The starting design was a 65-residue minibinder that sat against its target, PTS glucose transporter subunit IIA, by way of its first helix, two strands and several loop residues.

Target sequence: MNWHNLFKKKTPALRPQILKDNVLYVPAQGTYLPLDQVSDPAFASKSMGDGFAIMPEGKILYAPVSGEVAGTFPTGHALTLKSENGLEILIHVGIDTVELNGRGFEPIAQQGQQITAGDPLLRFDLAAIRKAGYDPTIMVIVMNPRDVHLTPLAEGSVQALDEAMQF

Starting binder sequence: MSREAVIALVKHLLPKEIVEKIEEEIKGLEELRVVFGPPDNGDPNYIQLKISSSTETITFLIKLN

The predicted pose of the binder on its target:
Amino acid sequence: MNWHNLFKKKTPALRPQILKDNVLYVPAQGTYLPLDQVSDPAFASKSMGDGFAIMPEGKILYAPVSGEVAGTFPTGHALTLKSENGLEILIHVGIDTVELNGRGFEPIAQQGQQITAGDPLLRFDLAAIRKAGYDPTIMVIVMNPRDVHLTPLAEGSVQALDEAMQF
Amino acid sequence: MSREAVIALVKHLLPKEIVEKIEEEIKGLEELRVVFGPPDNGDPNYIQLKISSSTETITFLIKLN
Repeated sequence: MNWHNLFKKKTPALRPQILKDNVLYVPAQGTYLPLDQVSDPAFASKSMGDGFAIMPEGKILYAPVSGEVAGTFPTGHALTLKSENGLEILIHVGIDTVELNGRGFEPIAQQGQQITAGDPLLRFDLAAIRKAGYDPTIMVIVMNPRDVHLTPLAEGSVQALDEAMQF
Repeated sequence: MSREAVIALVKHLLPKEIVEKIEEEIKGLEELRVVFGPPDNGDPNYIQLKISSSTETITFLIKLN
């Protein structure tokens, strides 16, 4: 048994070759989905803010921006971030996945943690989420009260840390 | 945000019993701003939710564990 590795093993960060401060990065491998095509009308209507979605194929959620983890939730399926330029970002993994009460979610980042785009935030279990009957689509939402103009940069199949939207 | 949008948001993020409490406290308020963050007192065991209208701010401390 190797106790030293248990306490030191970390999910490696990913990094874009050039880190831009006006880009939302893709937080997980999968398929890019415009926010208005998400099945949940509260997200699709943009009533909580504009953004994008990913239909995930991976198991790690990566930071789409640099900044701070502003909040985590007791149910483990979502985080809020405060970016270095003041964006207030919600990342929500799955639809109605609050109902899983933490099942299928393993936190990596903690509230108050400073992050760089590409840092791992959360591990999620796609098979468990789907087996429980939930849609695992990830939403990235800019919740700022004033209009933040977001321009899509991605479509179709994406890797984590591709450029998703420009602001 | 409308009151309806805030209720939808917290329903997606928080357990039902906490949502019911928030729903009651924002009854009759409109044009809301929602901010999640670390508590003002720095306690790492809580997330702070501030919901502000033009007339008042209501603060919730929600235990993480």

Every structure and every effect on binding described here was computed by prediction, and none was measured.

At the binder's N-terminal end, M1 and L9 rested on target M48, and A5 lay against target S47. Further along the helix, binder H12 hydrogen-bonded to target D40, leaned on target F43 and H92, and made backbone hydrogen bonds with target H77 and H92. Binder L13, L14, F36, I47 and L64 gathered around the ring of target F73. Elsewhere, binder R33 formed a salt bridge with target E88, binder P38 met target A70, and binder Y46 shared a backbone hydrogen bond with target Q111. Each mutant carried one swap in the binder and was compared with the current lead, initially the starting design.

## M1->Q

With M1->Q, at the binder's N-terminus, the modelled interface deteriorated. The methionine had rested on target M48, whereas the glutamine hydrogen-bonded to the backbone of target S47. Binder H12 picked up contact with target M48, but binder A5 parted from target S47. An exposed hydrogen bond, which competes with water, may have been poor compensation for the nonpolar contacts given up.

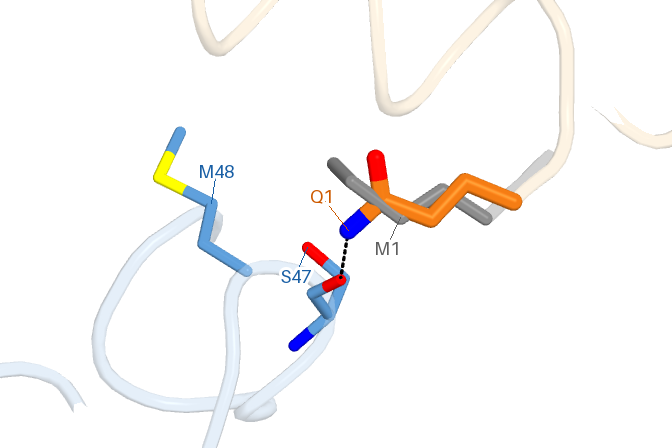
The M1->Q swap beside target S47 and M48, with the old side chain in gray, the new one in orange and target residues in blue. The close-ups each come from a single predicted structure, whose polar contacts are dashed; some don't hold up in repeat predictions, and the text doesn't count them.

## A8->R

The A8->R mutant, altered in the first helix, scored below the starting design. Alanine had only grazed target A42 and M48. Arginine made fuller contact with target A42, while binder A5 lost its hold on target S47. A long, charged side chain was probably ill suited to these nonpolar neighbours.

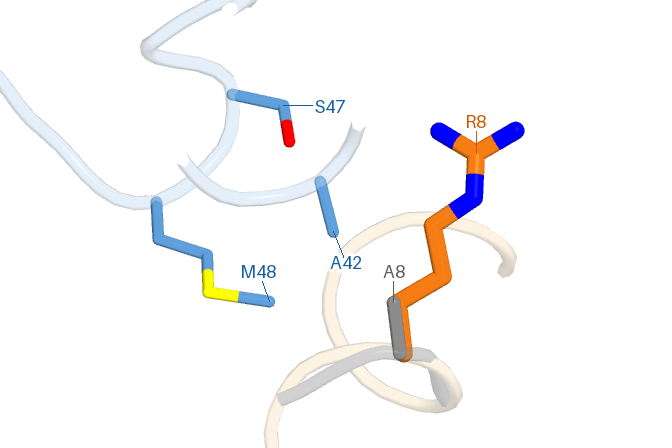
The A8->R swap with target A42, S47 and M48.

## L64->F

Swapping L64->F, in the loop at the binder's C-terminus, left the prediction about level. Phenylalanine kept the leucine's contact with target F73 and also reached target P74. Aromatic rings often pair well with proline, but the added contact brought no clear benefit here, and the starting design remained the current lead.

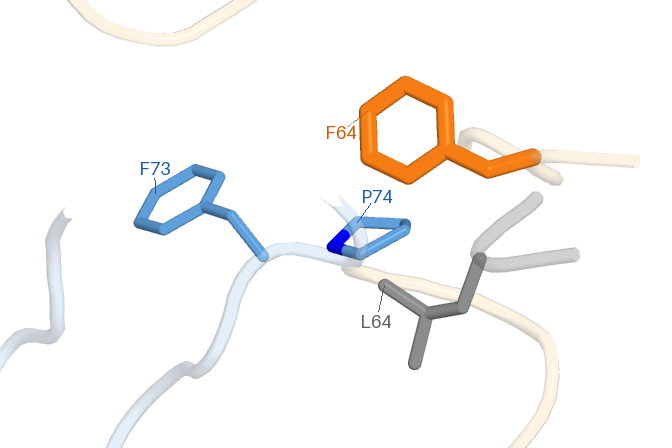
The L64->F swap near target F73 and P74, with the old binder superimposed on the new pose.

## V34->N

V34->N, in the first strand, came out behind in the prediction. Valine had brushed target E88, asparagine found no consistent partner on the target, and binder A5 again separated from target S47. Since so little direct contact was at stake, the cost may have come from the strand itself, a conformation that valine favors more than asparagine does.

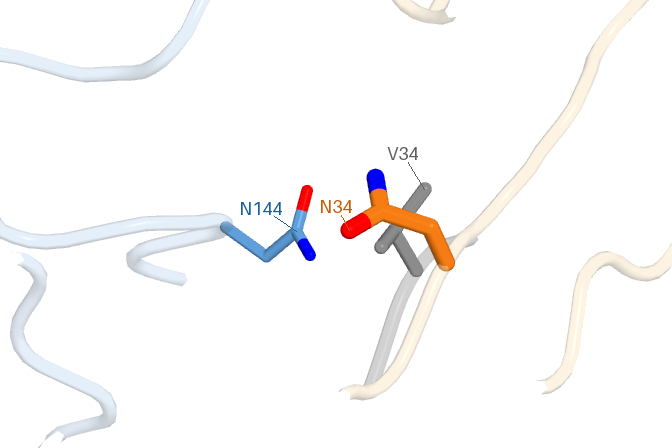
The V34->N swap shown with target N144.

## L64->T

The L64->T mutant scored on a par with the starting design and was not carried forward. Where leucine had pressed against target F73, the smaller threonine only skimmed target T72, F73, P74 and Q111. That so loose an arrangement did equally well suggested that this leucine contributed little.

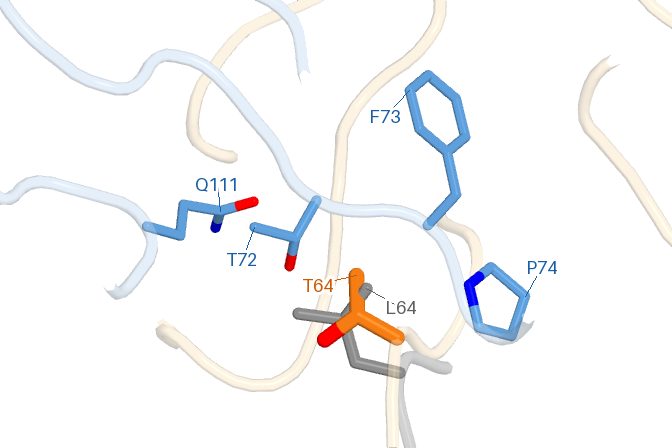
The L64->T swap among target T72, F73, P74 and Q111.

## L14->F

With L14->F, in the loop after the first helix, the modelled interface improved. Leucine had contacted target F73, and phenylalanine covered both F73 and the adjacent P74, although binder L13 lost touch with target L90. The broad ring plausibly made a better match for this aromatic and proline surface. This mutant became the current lead, and F14 was carried forward.

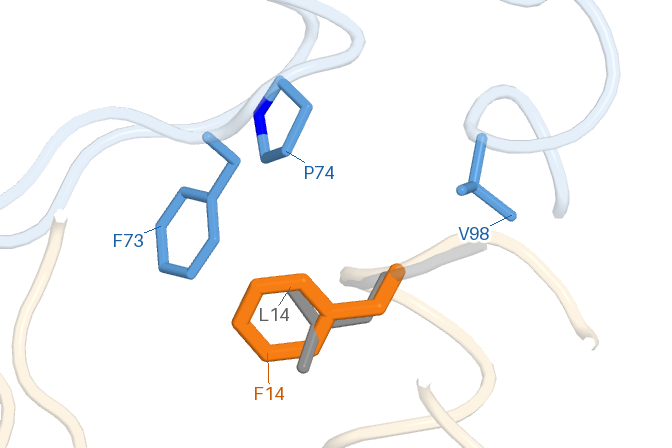
The L14->F swap with target F73, P74 and V98.

## L64->M

The modelled interaction got weaker when L64->M was added to the current lead. Methionine lay against target T72 in place of the leucine's partner, target F73. The contacts did not readily explain the result, because threonine had also loosened the contact with F73 without penalty, albeit before binder F14 was present.

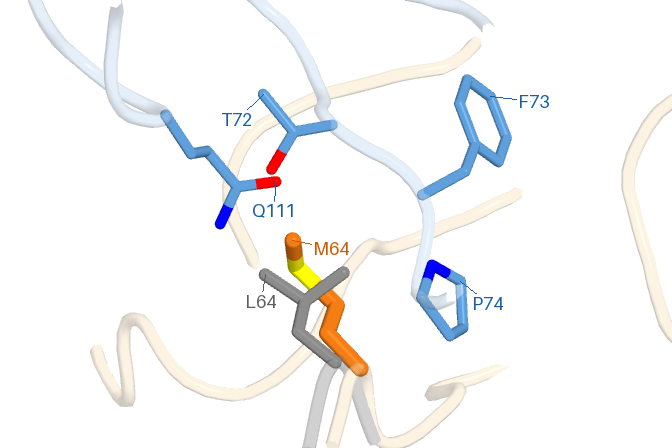
The L64->M swap near target T72, F73, P74 and Q111.

## L13->F

L13->F, at the end of the first helix, scored far below the current lead. Leucine had sat against target F73, but the mutant could not be placed reliably on the target, so its contacts could not be interpreted. One possibility is that the site lacked room for a rigid ring.

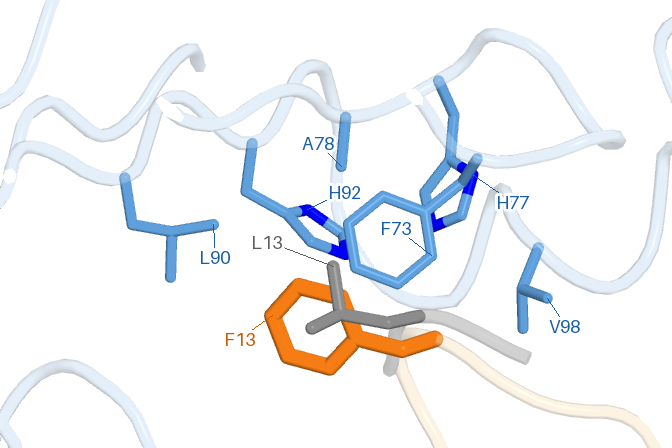
The L13->F swap with target F73, H77, A78, L90, H92 and V98.

## L9->F

After the L9->F swap in the first helix, the modelled interface deteriorated sharply. Phenylalanine retained the leucine's contact with target M48 and added target A42, F43 and L90, while binder A5 came away from target S47. The wider reach may have reflected crowding, with the bulky ring disturbing how the helix was seated.

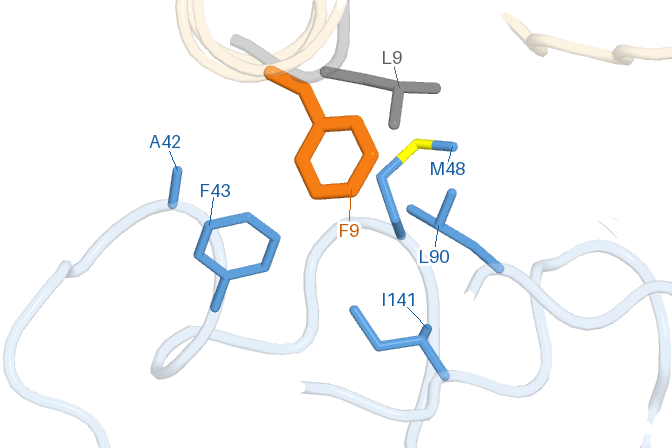
The L9->F swap among target A42, F43, M48, L90 and I141.

## L13->N

The L13->N mutant came out behind the current lead in the prediction. Asparagine still met target F73, as leucine had, so the contacts alone did not account for the difference. A polar amide is costly to remove from water and was probably a poorer neighbour for the ring than a hydrocarbon side chain.

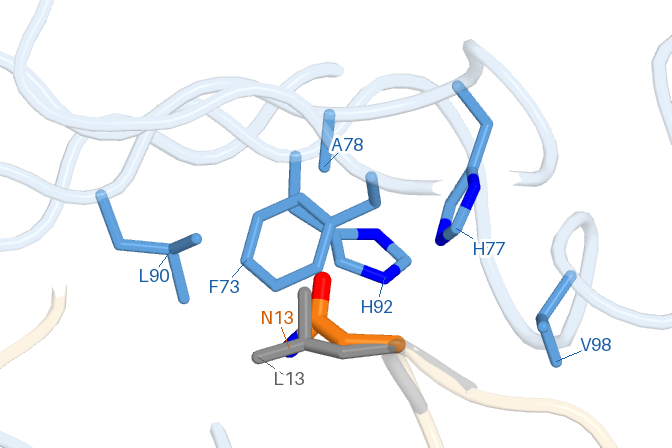
The L13->N swap beside target F73, H77, A78, L90, H92 and V98.

## L64->K

L64->K made no appreciable difference to the modelled interaction, and the current lead was retained. Lysine gave up the leucine's contact with target F73, hydrogen-bonded to target T72 and lay along target P74. Its long hydrocarbon stem and charged tip allow both kinds of contact, and the exchange appeared to be roughly even.

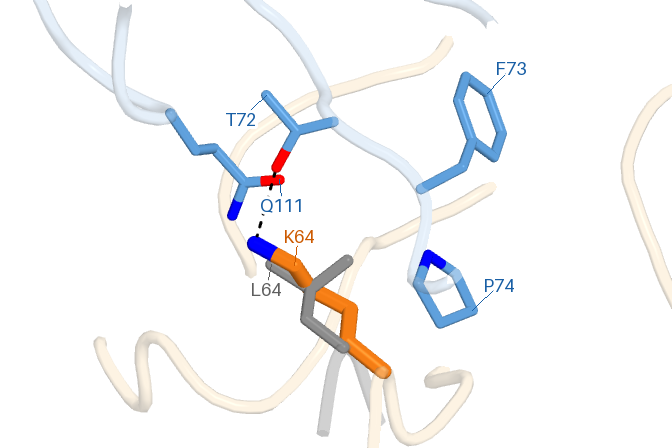
The L64->K swap with target T72, F73, P74 and Q111.

## I47->Y

In the second strand, I47->Y made the modelled interaction much weaker. Tyrosine kept the isoleucine's contacts with target G71 and F73 and extended to target T72. However, binder P38 lost target A70, and binder L64 lost target F73. The large ring may have acted as a wedge, holding nearby parts of the binder off the surface.

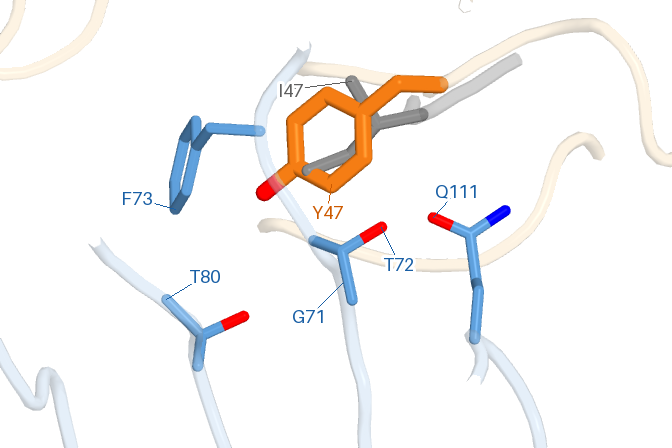
The I47->Y swap near target G71, T72, F73, T80 and Q111.

## I47->L

The I47->L mutant scored above the current lead. Leucine touched the same target residues as isoleucine, G71 and F73, while binder F14 lost its contact with target P74, so no added contact explained the gain. Leucine has the same size but branches further from the backbone, which may have fitted better over the target's glycine. The current lead now carried both F14 and L47.

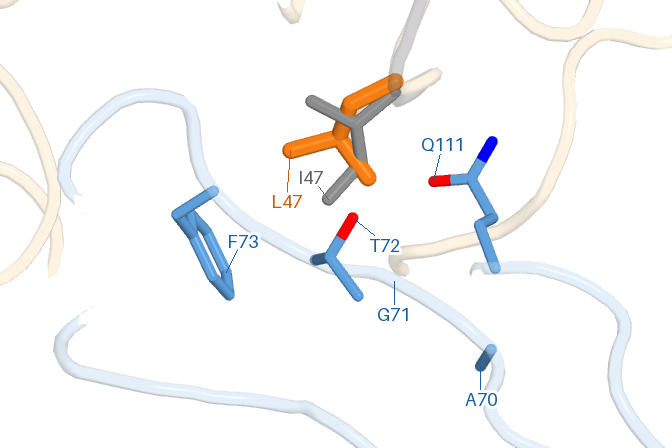
The I47->L swap with target A70, G71, T72, F73 and Q111.

## L9->N

L9->N fell far behind in the prediction. Asparagine stayed against target M48 and added a hydrogen bond to target S47. Elsewhere, binder L13 gained target L90 and binder F14 and I62 gained target P74, but binder A5 left target S47 and the salt bridge from binder R33 to target E88 was lost. These scattered changes suggested that the binder shifted once a polar group replaced the leucine.

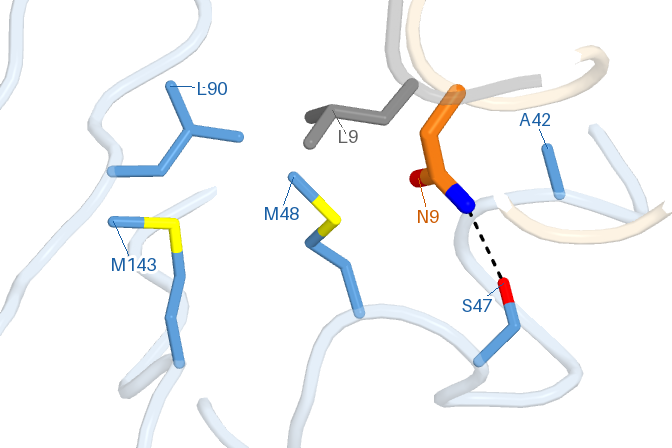
The L9->N swap among target A42, S47, M48, L90 and M143.

## L13->H

With L13->H, the modelled interface deteriorated greatly. Histidine reached target L90 and H92 as well as the leucine's partner, target F73. Target M143 lost binder F36 and met binder L9 and V34 instead, and binder L64 gained target P74. Taken with the phenylalanine and asparagine mutants, this suggested a site that disfavored polarity and tolerated rings especially poorly.

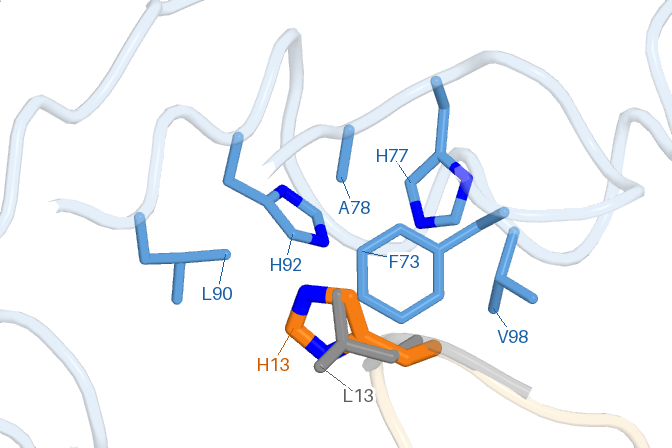
The L13->H swap with target F73, H77, A78, L90, H92 and V98.

## K63->P

K63->P, in the third strand, came out ahead in the prediction. Both lysine and proline made only glancing contact with target P74, so the contacts offered no explanation. Proline restricts the backbone and might have steadied the end of the binder chain. P63 joined F14 and L47 in the current lead.

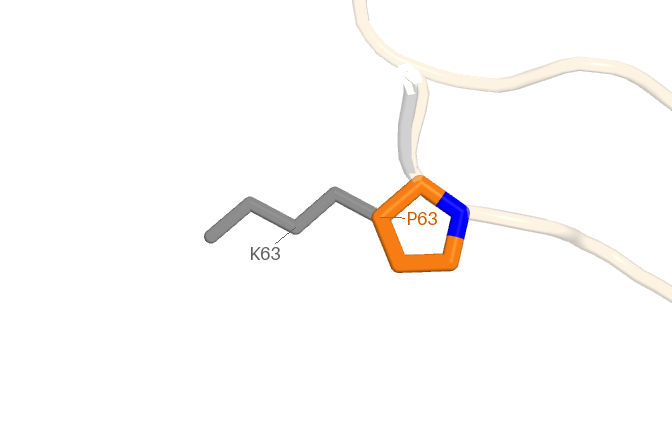
The K63->P swap, with no target residue near enough to be drawn.

## F14->R

The modelled interaction became far weaker with F14->R. Phenylalanine had rested against target F73, whereas arginine merely brushed target F73, P74 and V98. A charged group was probably a poor match for this nonpolar patch, which both leucine and phenylalanine had engaged.

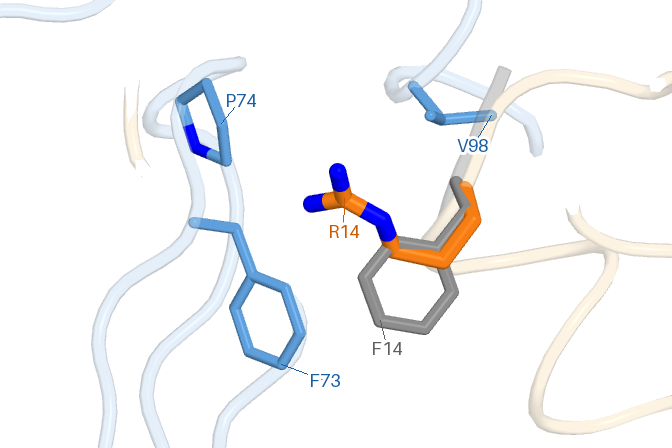
The F14->R swap beside target F73, P74 and V98.

## F36->V

The F36->V mutant, changed in the first strand, scored about the same as the current lead and was not kept. Valine preserved the contacts with target F73 and T80 but no longer reached target M143. Backbone hydrogen bonds appeared between binder V36 and target T80 and between binder V34 and target N144, perhaps offsetting the loss of the ring.

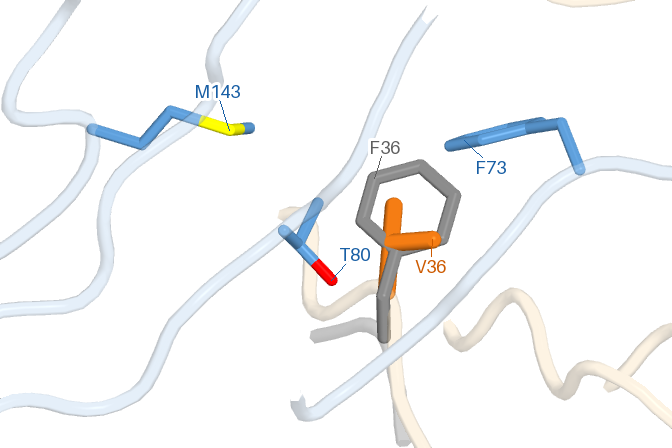
The F36->V swap with target F73, T80 and M143.

## The final design and what the predictions favored

The best design overall combined L14->F, I47->L and K63->P. It scored far above the starting design, and its interface was predicted with confidence.

Final binder sequence: MSREAVIALVKHLFPKEIVEKIEEEIKGLEELRVVFGPPDNGDPNYLQLKISSSTETITFLIPLN

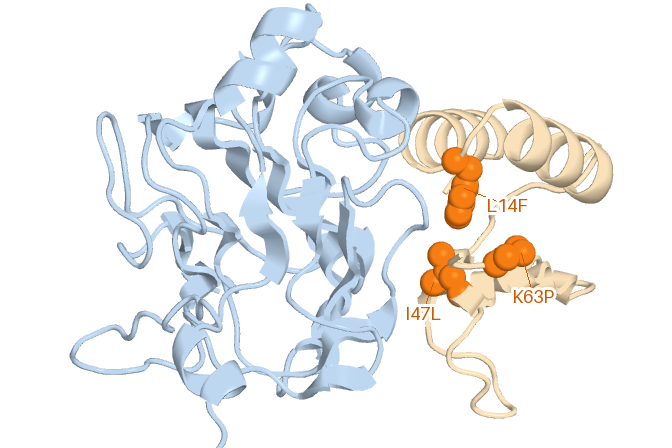
The whole final complex, with the target in pale blue, the binder in pale orange and side chains that differ from the start as orange spheres.

The predictions favored a closely fitted nonpolar cluster around target F73. On the binder, this meant leucine at position 13, phenylalanine at 14 and leucine at 47, with either phenylalanine or valine at 36. A second nonpolar patch, at target M48, was best served by keeping binder L9 and M1. Binder H12 and R33 supplied polar links to target D40 and E88, respectively, in both the starting and final designs, although no swap tested their importance.

Away from these central contacts, the predictions preferred alanine to arginine at binder position 8, valine to asparagine at 34 and proline to lysine at 63. Position 64 was fairly permissive, accepting phenylalanine, threonine or lysine, though methionine scored lower.

The swaps to avoid, by these predictions, were rings at binder positions 9, 13 and 47, and polar or charged side chains at 9, 13 and 14. Several bulky replacements touched more of the target yet scored far lower, so the shape and chemistry of a side chain appeared to matter more than how far it reached.